Designing an antibody against a TPR-repeat-containing protein

The target is a TPR-repeat-containing protein from Thermoanaerobacteraceae, possibly just one domain of it.

Target sequence: MKTGRLKAGLFCMCTLIFLTPGERVKKIRKMLKMKQRGLQSENITRGFLSMIESNRTTMSRETASIIAEKFNKRARELGIDLLI

Starting antibody Fv: VH: EVQLVESGGGLVQPGGSLRLSCAASGYTSRNTDIHWVRQAPGKGLEWVARVWQSDGSTSYNQKFKGRFTLSVDNSKNTAYLQMNSLRAEDTAVYYCARLNLHWWGQGTLVTVSS VL: DIQMTQSPSSLSASVGDRVTITCRSSQSIKDEYGDSLLHWYQQKPGKAPKLLIYTASKLQSGVPSRFSGSGSGTDFTLTISSLQPEDFATYFCSQVLEEPFTFGQGTKVEIK

Modelled complex:
């Protein structure tokens, strides 16, 4: 099974299309075996991440970009081809 | 399956220039990393540079002191390694690779000789 | 830069032998998740390196289970539990924690 490949019938990226932004963040984070602390940065606290994942707040483009960078770094470490 | 295909290798004289290409297919991500790694005949592996497809930012092995420039063309899903002021010691097979060197192309040979 | 040192530089072995190759980094290559970012590659003449083991111990898809990796931090081992004819090749370790990514000098496994 090739994680992150869409053309090979792999499950991962297709199911993300139907999720809210917060659900998408949570699912990707868990797939990459990351804790919320792994997404913290200067302007992104664990509490803010919890609110994002539960759809109790929204993400700015800046916040989404920072989270995507962290996901991409982890995906590269694990050899997972992710679309973010 | 992700496929990486290098091209542009060949024979070049010392002091010359050459541009290598790394064409990537079989993936949908536009945020991948593309690396170049080289191997002189009978020798070990040496990391050359990396470019991030998303913003074109680069990192270089300082050994090359600005002689090599790496860029991307997202419309062709291709990264380019421009090599200038080539020396005999730059003779090697040049591989492109991605996802922190999980996946490798088959390489293209660069020969720098009079 | 993180230096990677492999040993031995070469070895001779017979089909069926257990083969062990070591790799040492000059500093810890463990990330914030506790994973050691060390990869093992097999390379045959005229071919590109092929990933066998990633993050010290995880078996790459399609790689036979006779290959295994162990170790953490600075000291790492690649083991081939029962050497097969197709395993005669050169093996490299690499760290991918920080750039420049660096490689061990290689270990050539030859038929006895």
């Amino acid at each position: 099974m090739k994680t992150g490949r869409l053309k090979a019938g792999l499950f991962c990226m297709c199911t993300l299309i139907f999720l809210t932004p917060g659900e998408r963040v949570k699912k990707i984070r868990k797939m990459l075996k990351m804790k919320q602390r792994g997404l913290q940065s200067e302007n992104i606290t664990r509490g803010f991440l919890s609110m994002i994942e539960s759809n109790r707040t929204t993400m700015s483009r800046e916040t989404a970009s920072i989270i995507a960078e962290k996901f991409n770094k982890r995906a590269r470490e694990l050899g997972i081809d992710l679309l973010i | 399956e992700v496929q990486l295909v290098e091209s542009g290798g060949g024979l070049v004289q010392p002091g010359g220039s050459l541009r290598l290409s790394c064409a990537a297919s079989g993936y949908t991500s536009r945020n991948t990393d593309i690396h170049w790694v080289r191997q002189a005949p009978g020798k070990g592996l040496e990391w050359v540079a990396r470019v991030w497809q998303s913003d074109g930012s680069t990192s270089y092995n300082q050994k090359f002191k600005g002689r090599f420039t790496l860029s991307v063309d997202n419309s062709k899903n291709t990264a380019y390694l421009q090599m200038n002021s080539l020396r005999a010691e730059d003779t090697a097979v040049y591989y492109c690779a991605r996802l922190n060197l999980h996946w490798w192309g088959q390489g293209t040979l660069v020969t720098v000789s009079s | 830069d993180i230096q990677m040192t492999q040993s031995p530089s070469s070895l001779s072995a017979s089909v069926g032998d257990r083969v062990t190759i070591t790799c040492r980094s000059s500093q810890s290559i463990k990330d914030e998740y506790g994973d050691s970012l060390l990869h093992w590659y097999q390379q045959k003449p005229g071919k590109a390196p092929k990933l066998l083991i990633y993050t010290a111990s995880k078996l790459q898809s399609g790689v036979p289970s006779r290959f295994s990796g162990s170790g953490s931090g600075t000291d790492f081992t690649l083991t081939i539990s029962s050497l097969q004819p197709e395993d005669f090749a050169t093996y490299f370790c690499s760290q991918v924690l920080e750039e420049p990514f660096t490689f061990g000098q290689g270990t050539k496994v030859e038929i006895k």

The site runs from a charged helical stretch, Asn72 to Leu78, through a short loop into a strand, Asp81 to Leu83, with Met34 also taking part. Antibody residues are always marked heavy or light, and unmarked residues are the target's. Numbering is sequential along each chain. All structures and binding changes here are computer predictions, not measurements. Each variant is built on the best design so far and compared with it.

What does heavy Thr28→Val / heavy Trp52→Tyr / light Tyr33→His do?

Result: The variant is computed to be favorable and becomes the best design so far. Heavy Trp52 only grazed Arg76, whereas tyrosine lies against it and adds a hydrogen bond. Light His33 keeps the contacts with Met34 and Arg74 and also reaches Gly38. Heavy position 28 remains peripheral. No mutation can be credited individually.

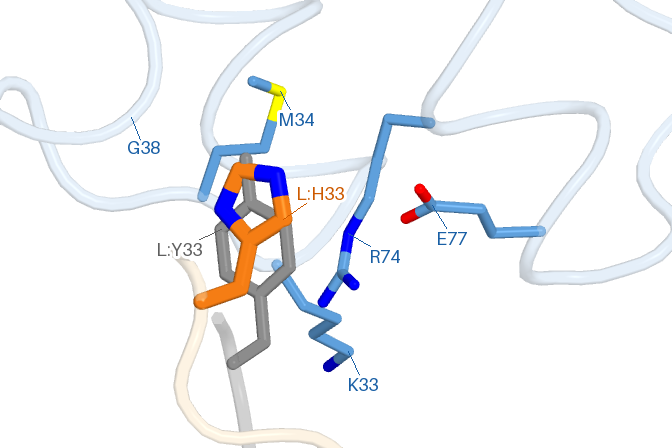
Light Tyr33→His near target Met34, Gly38 and Arg74, with the old side chain gray, the new one orange and target residues blue. Each close-up shows one of several predicted models, with close polar atoms joined by dashes; a bond that most other predictions lack is treated as absent in the text.

How does heavy Tyr27→Met / heavy Tyr52→Gln / light Tyr54→Asp fare?

Result: It is computed to be unfavorable. Heavy Gln52 still hydrogen-bonds to Arg76 but no longer packs against it, light Asp54 hardly reaches Leu78, and heavy Met27 loses a faint touch on Leu83. Giving up aromatic surface may be the cost.

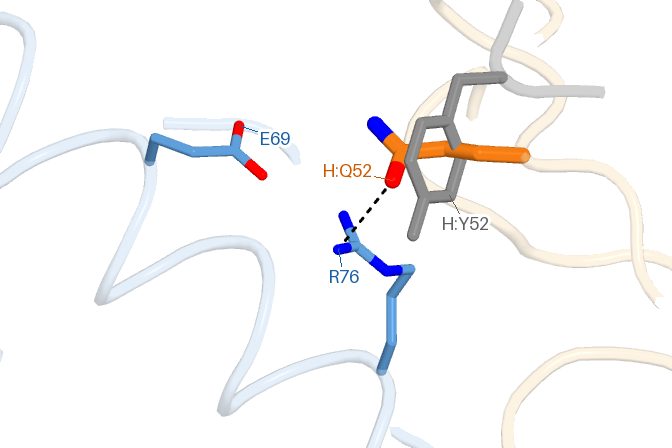
Heavy Tyr52→Gln near target Glu69 and Arg76.

What about heavy Asn31→Leu / heavy Tyr52→Gln / light Asp35→Tyr?

Result: This combination is computed to be strongly unfavorable. The antibody shifts position. Heavy Leu31 cannot keep the hydrogen bond to Asn72, heavy Gln52 only brushes Arg76, and light Tyr35 trades a salt bridge with Arg74 for contact with Lys33.

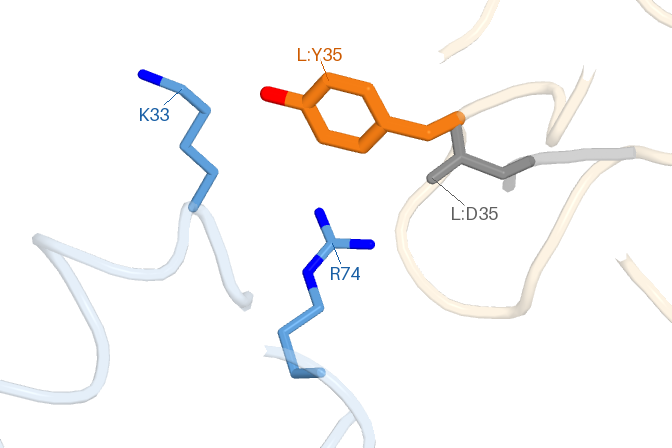
Light Asp35→Tyr near target Lys33 and Arg74.

What follows from light Asp31→Arg alone?

Result: The mutation is computed to be strongly unfavorable, and no reliable binding arrangement emerges. The aspartate, in CDR-L1, paired with Arg74 while lying near the like-charged Glu77. Arginine could suit Glu77, but may be too long here or be repelled by Arg74.

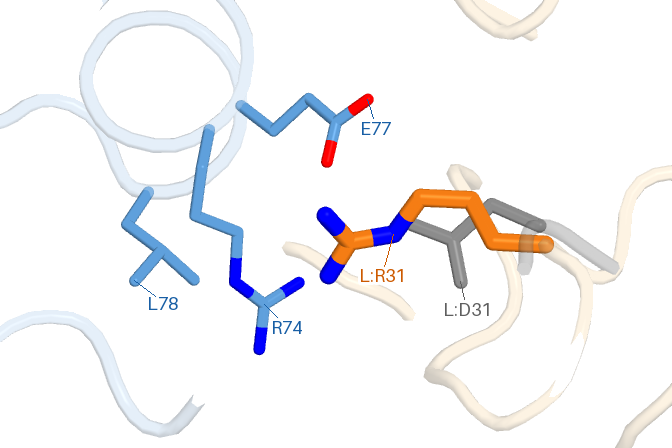
Light Asp31→Arg, laid onto the earlier design's pose, near target Arg74, Glu77 and Leu78.

How about heavy His102→Asn / light Glu32→Trp / light Leu37→Glu?

Result: Together they are computed to be highly unfavorable, leaving the antibody's placement uncertain. Heavy His102 covered Leu78 and Gly79, light Glu32 paired with Lys73, and light Leu37 rested on Glu77. An acid facing Glu77 is one plausible problem among several.

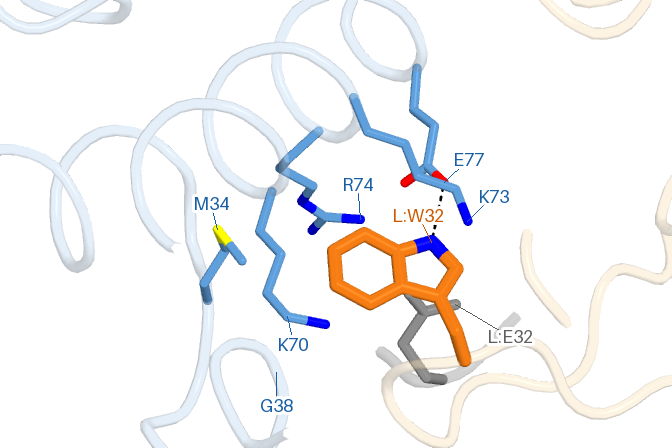
Light Glu32→Trp near target Lys73, Arg74 and Glu77.

What happens with light Asp35→Gly?

Result: The change is computed to be neutral and is not kept. Glycine gives up the salt bridge with Arg74, so that pairing appears dispensable, perhaps because water competes well for surface charges.

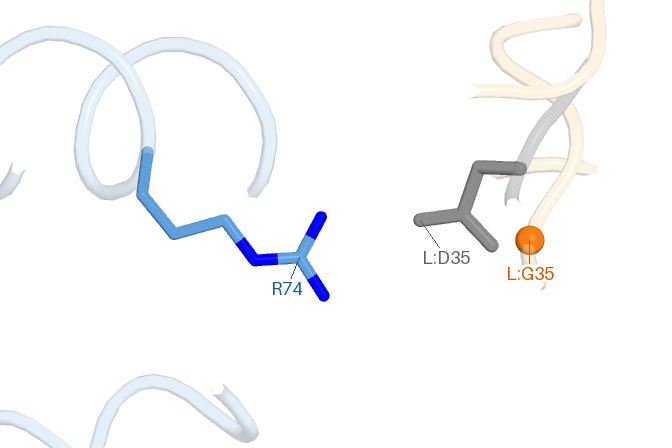
Light Asp35→Gly near target Arg74.

What does light Asp31→Tyr do?

Result: Tyrosine is computed to be strongly unfavorable, with no dependable model of the complex. It removes the charge that paired with Arg74 and adds a ring. Since arginine also fared badly, space here may be limited.

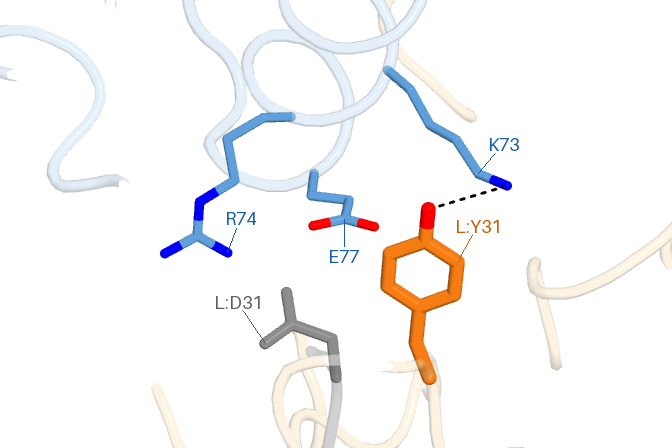
Light Asp31→Tyr near target Lys73, Arg74 and Glu77.

And heavy Arg30→Ile / light Asp31→Asn / light His33→Tyr?

Result: The net effect is computed to be neutral, so the best design so far stands. Heavy Arg30 only skimmed Ile84, while isoleucine nestles against Met13, Leu82 and Ile84 and bonds backbone to backbone with Leu82. Light Asn31 hydrogen-bonds to Glu77 instead of pairing with Arg74. Light Tyr33 loses Gly38, and light Glu32 parts from Lys73. Gains and losses may cancel.

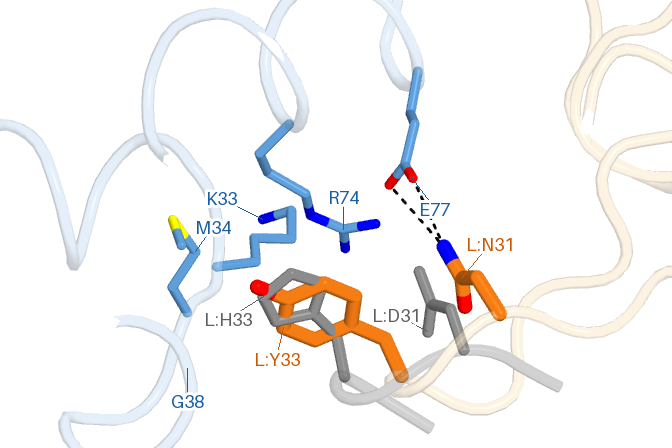
Light His33→Tyr and light Asp31→Asn near target Met34, Gly38, Arg74 and Glu77.

What comes of heavy Val28→Thr?

Result: This reversion is computed to make little difference, and valine stays. Only a glancing contact with Leu83 disappears. The first variant's gain therefore probably came from heavy Tyr52, light His33 or both.

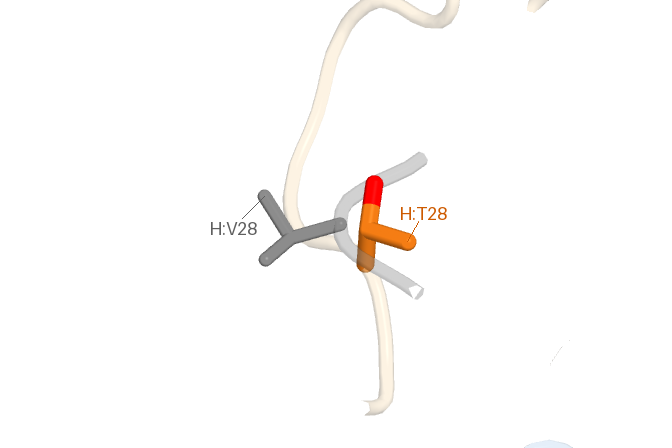
Heavy Val28→Thr, with no target residue close enough to be drawn.

How does heavy Asn31→Glu / heavy Leu99→Phe / light Leu37→Phe fare?

Result: The set is computed to be very unfavorable and yields no trustworthy placement. Heavy Asn31 bonded to Asn72, heavy Leu99 lay on Arg76 and Gly79, and light Leu37 met Glu77. Every replacement is larger, so crowding is possible.

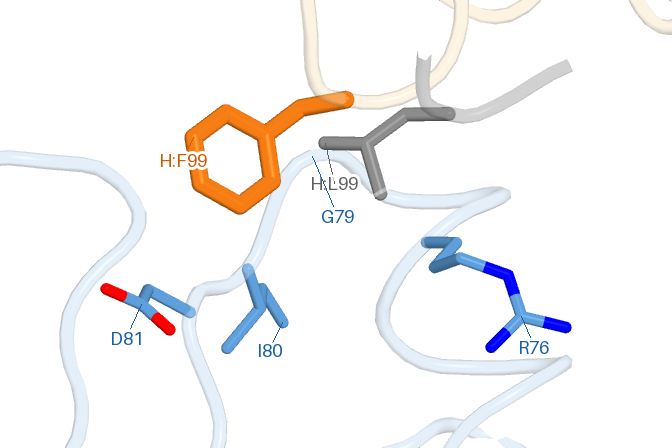
Heavy Leu99→Phe near target Arg76, Gly79, Ile80 and Asp81.

What about heavy Asn100→Phe / heavy His102→Leu / light His33→Trp?

Result: These mutations are computed to be strongly unfavorable, and the binding geometry is unresolved. The original side chains touched Arg76, Leu78 and Gly79, and the Met34 patch, respectively. Greasier or bulkier replacements may fit poorly, though the cause cannot be assigned.

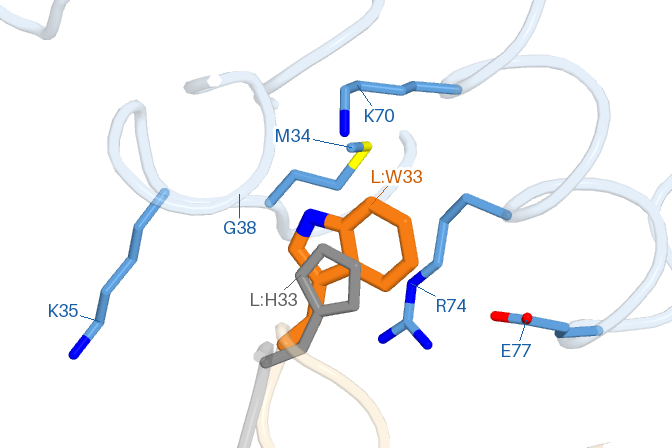
Light His33→Trp near target Met34, Gly38 and Arg74.

What does light Asp31→Asn do by itself?

Result: It is computed to be favorable, giving a new best design so far. The salt bridge with Arg74 goes, but a like-charge encounter with Glu77 becomes a hydrogen bond, and heavy Leu99 gains contact with Ile80. Unlike arginine or tyrosine, asparagine keeps aspartate's size, which probably lets it relieve repulsion without crowding.

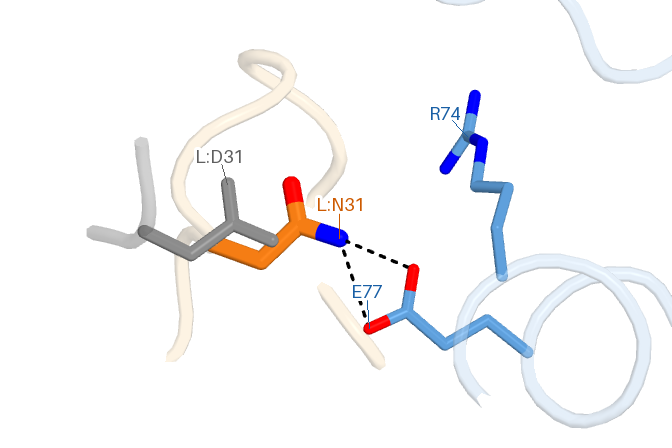
Light Asp31→Asn near target Arg74 and Glu77.

What happens with heavy Tyr52→Phe / heavy Leu99→Phe / light His33→Phe?

Result: The trio is computed to be strongly unfavorable. Heavy Phe52 lacks the hydroxyl that bonded to Arg76. Heavy Phe99 leaves Arg76 and Gly79 and meets Asp81, whose salt bridge with heavy Arg98 breaks. Light Phe33 keeps histidine's contacts, so suspicion falls more on the heavy chain.

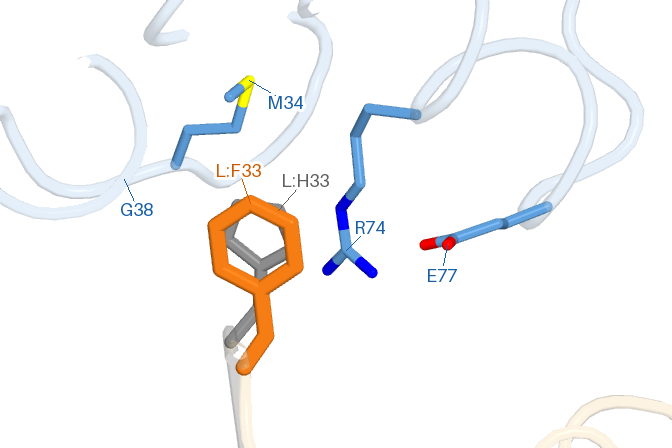
Light His33→Phe near target Met34, Gly38 and Arg74.

How about heavy Asp33→Tyr?

Result: The swap is computed to be unfavorable. Both side chains lie against Arg76. Heavy Leu99 loses Ile80, although heavy Ser29 and heavy Asn31 gain hydrogen bonds. The contacts give no clear explanation, but an acid may complement Arg76 better.

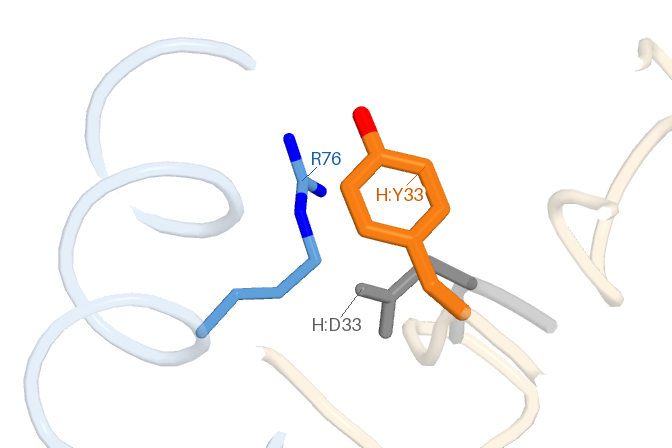
Heavy Asp33→Tyr near target Arg76.

What comes of heavy Asn31→His / heavy Leu99→Gln / light Leu37→Arg?

Result: The variant is computed to be unfavorable. Hydrogen bonds appear from heavy His31 to Asn72 and Arg76, from heavy Gln99 to Ile80 and Asp81, and from light Arg37 to Glu77's backbone. However, heavy position 99 stops packing on Arg76 and Ile80, and light Tyr54 leaves Leu78. The new bonds may not repay the lost packing.

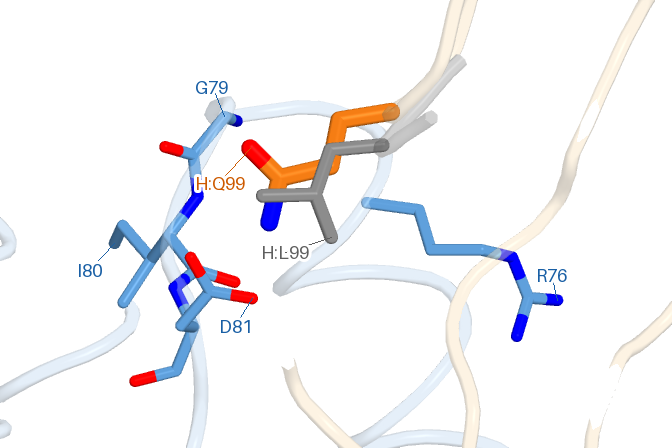
Heavy Leu99→Gln near target Arg76, Gly79, Ile80 and Asp81.

What does heavy Tyr27→Asn / heavy Ser29→Ala / heavy Arg30→Leu do?

Result: This CDR-H1 change is computed to be favorable and is carried forward. Heavy Asn27 gives up Leu83, but heavy Ala29 settles against Asp81, which serine only grazed. Heavy Leu30 packs on Ile84 and bonds backbone to backbone with Leu82, where arginine had no lasting contact. Heavy Asn31 adds bonds to Arg76 and Ile80. The loop seems to fit the largely hydrophobic strand better, though credit is shared.

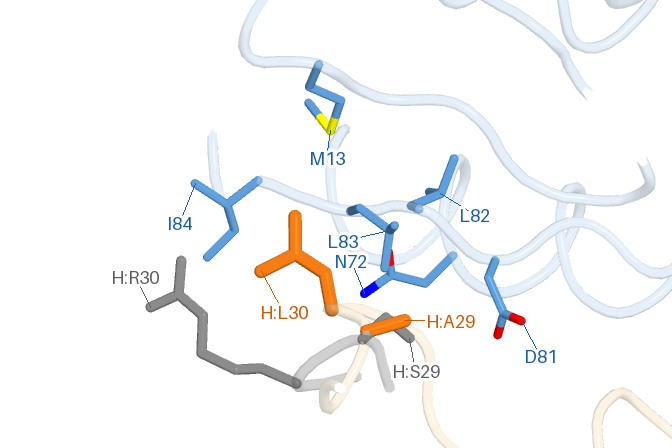
Heavy Arg30→Leu and heavy Ser29→Ala near target Asp81, Leu82 and Ile84.

And heavy Thr32→Ser / heavy Asn100→Arg / light Tyr54→Asp?

Result: The outcome is computed to be strongly unfavorable. Heavy Ser32 loses a faint contact with Arg76, heavy Arg100 lies on Glu77 instead of Arg76, and light Asp54 abandons Leu78. Heavy Ala29 and heavy Leu30 also leave the strand, which a new salt bridge between heavy Asp33 and Arg76 apparently cannot offset.

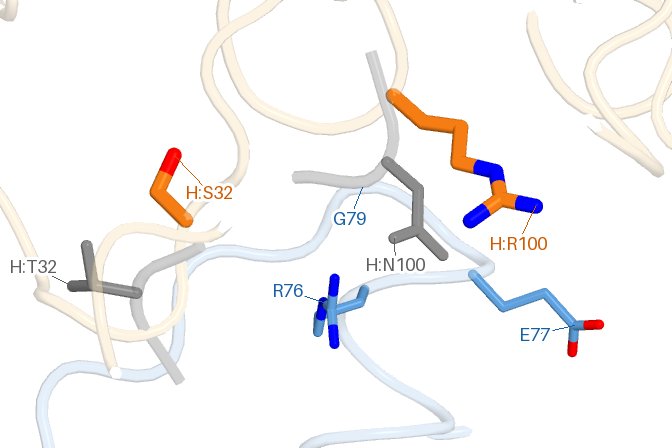
Heavy Asn100→Arg and heavy Thr32→Ser near target Arg76, Glu77 and Gly79.

What follows from light Glu32→Gln?

Result: The mutation is computed to be strongly unfavorable, with no convincing placement. The glutamate paired with Lys73 while sitting near Glu77. Its charge seems important, although an earlier variant lost that bridge at no net cost, so the pairing alone may not explain this.

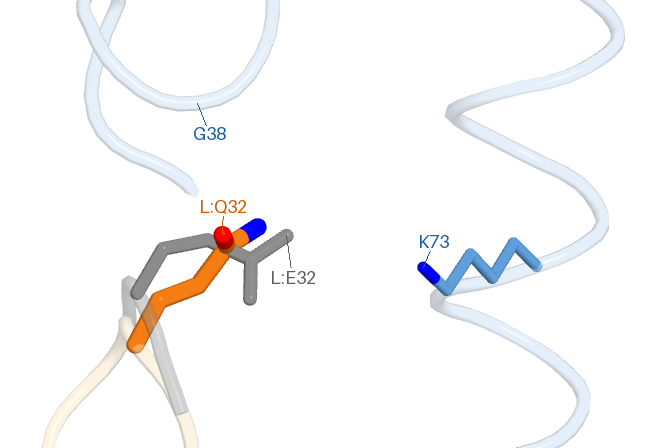
Light Glu32→Gln near target Gly38 and Lys73.

The best design overall carries heavy Tyr27→Asn / Thr28→Val / Ser29→Ala / Arg30→Leu / Trp52→Tyr and light Asp31→Asn / Tyr33→His. It is predicted to bind far better than the start, with a confidently modelled interface.

Final sequence: VH: EVQLVESGGGLVQPGGSLRLSCAASGNVALNTDIHWVRQAPGKGLEWVARVYQSDGSTSYNQKFKGRFTLSVDNSKNTAYLQMNSLRAEDTAVYYCARLNLHWWGQGTLVTVSS VL: DIQMTQSPSSLSASVGDRVTITCRSSQSIKNEHGDSLLHWYQQKPGKAPKLLIYTASKLQSGVPSRFSGSGSGTDFTLTISSLQPEDFATYFCSQVLEEPFTFGQGTKVEIK

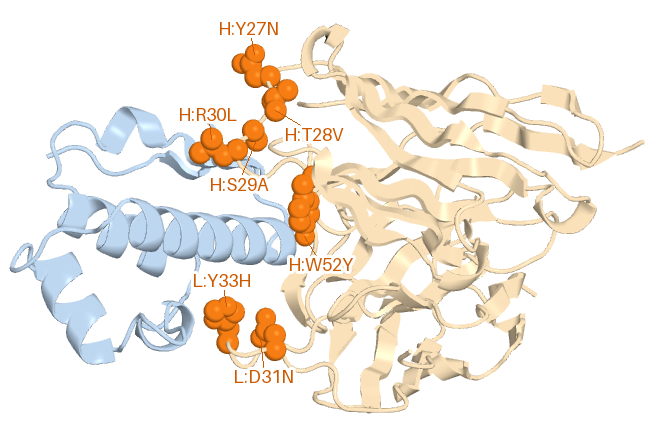
The final complex, with the target pale blue, the antibody pale orange and side chains that differ from the start as orange spheres.

What does this target want from a binder? The predictions favor surrounding Arg76 with heavy Asn31, Asp33, Tyr52, Leu99 and Asn100, a mix of compact polar groups and packing surfaces. Along the strand, they favor small heavy Ala29 and hydrophobic heavy Leu30, with heavy Arg98 pairing with Asp81. Leu78 is covered by the rings of heavy His102 and light Tyr54.

On the charged helix, they favor a small neutral hydrogen-bond donor at light 31 and leucine at light 37, both facing Glu77, and an acid at light 32 for Lys73. Light His33 fits the Met34 and Gly38 patch, while heavy 28 and light 35 tolerated the small side chains tried.

The predictions argue against bulk at light 31, neutralizing light Glu32, and tyrosine at heavy 33. Less certainly, since these changes came in groups, they discourage replacing heavy Tyr52, heavy Leu99 or light Tyr54, even where new hydrogen bonds form.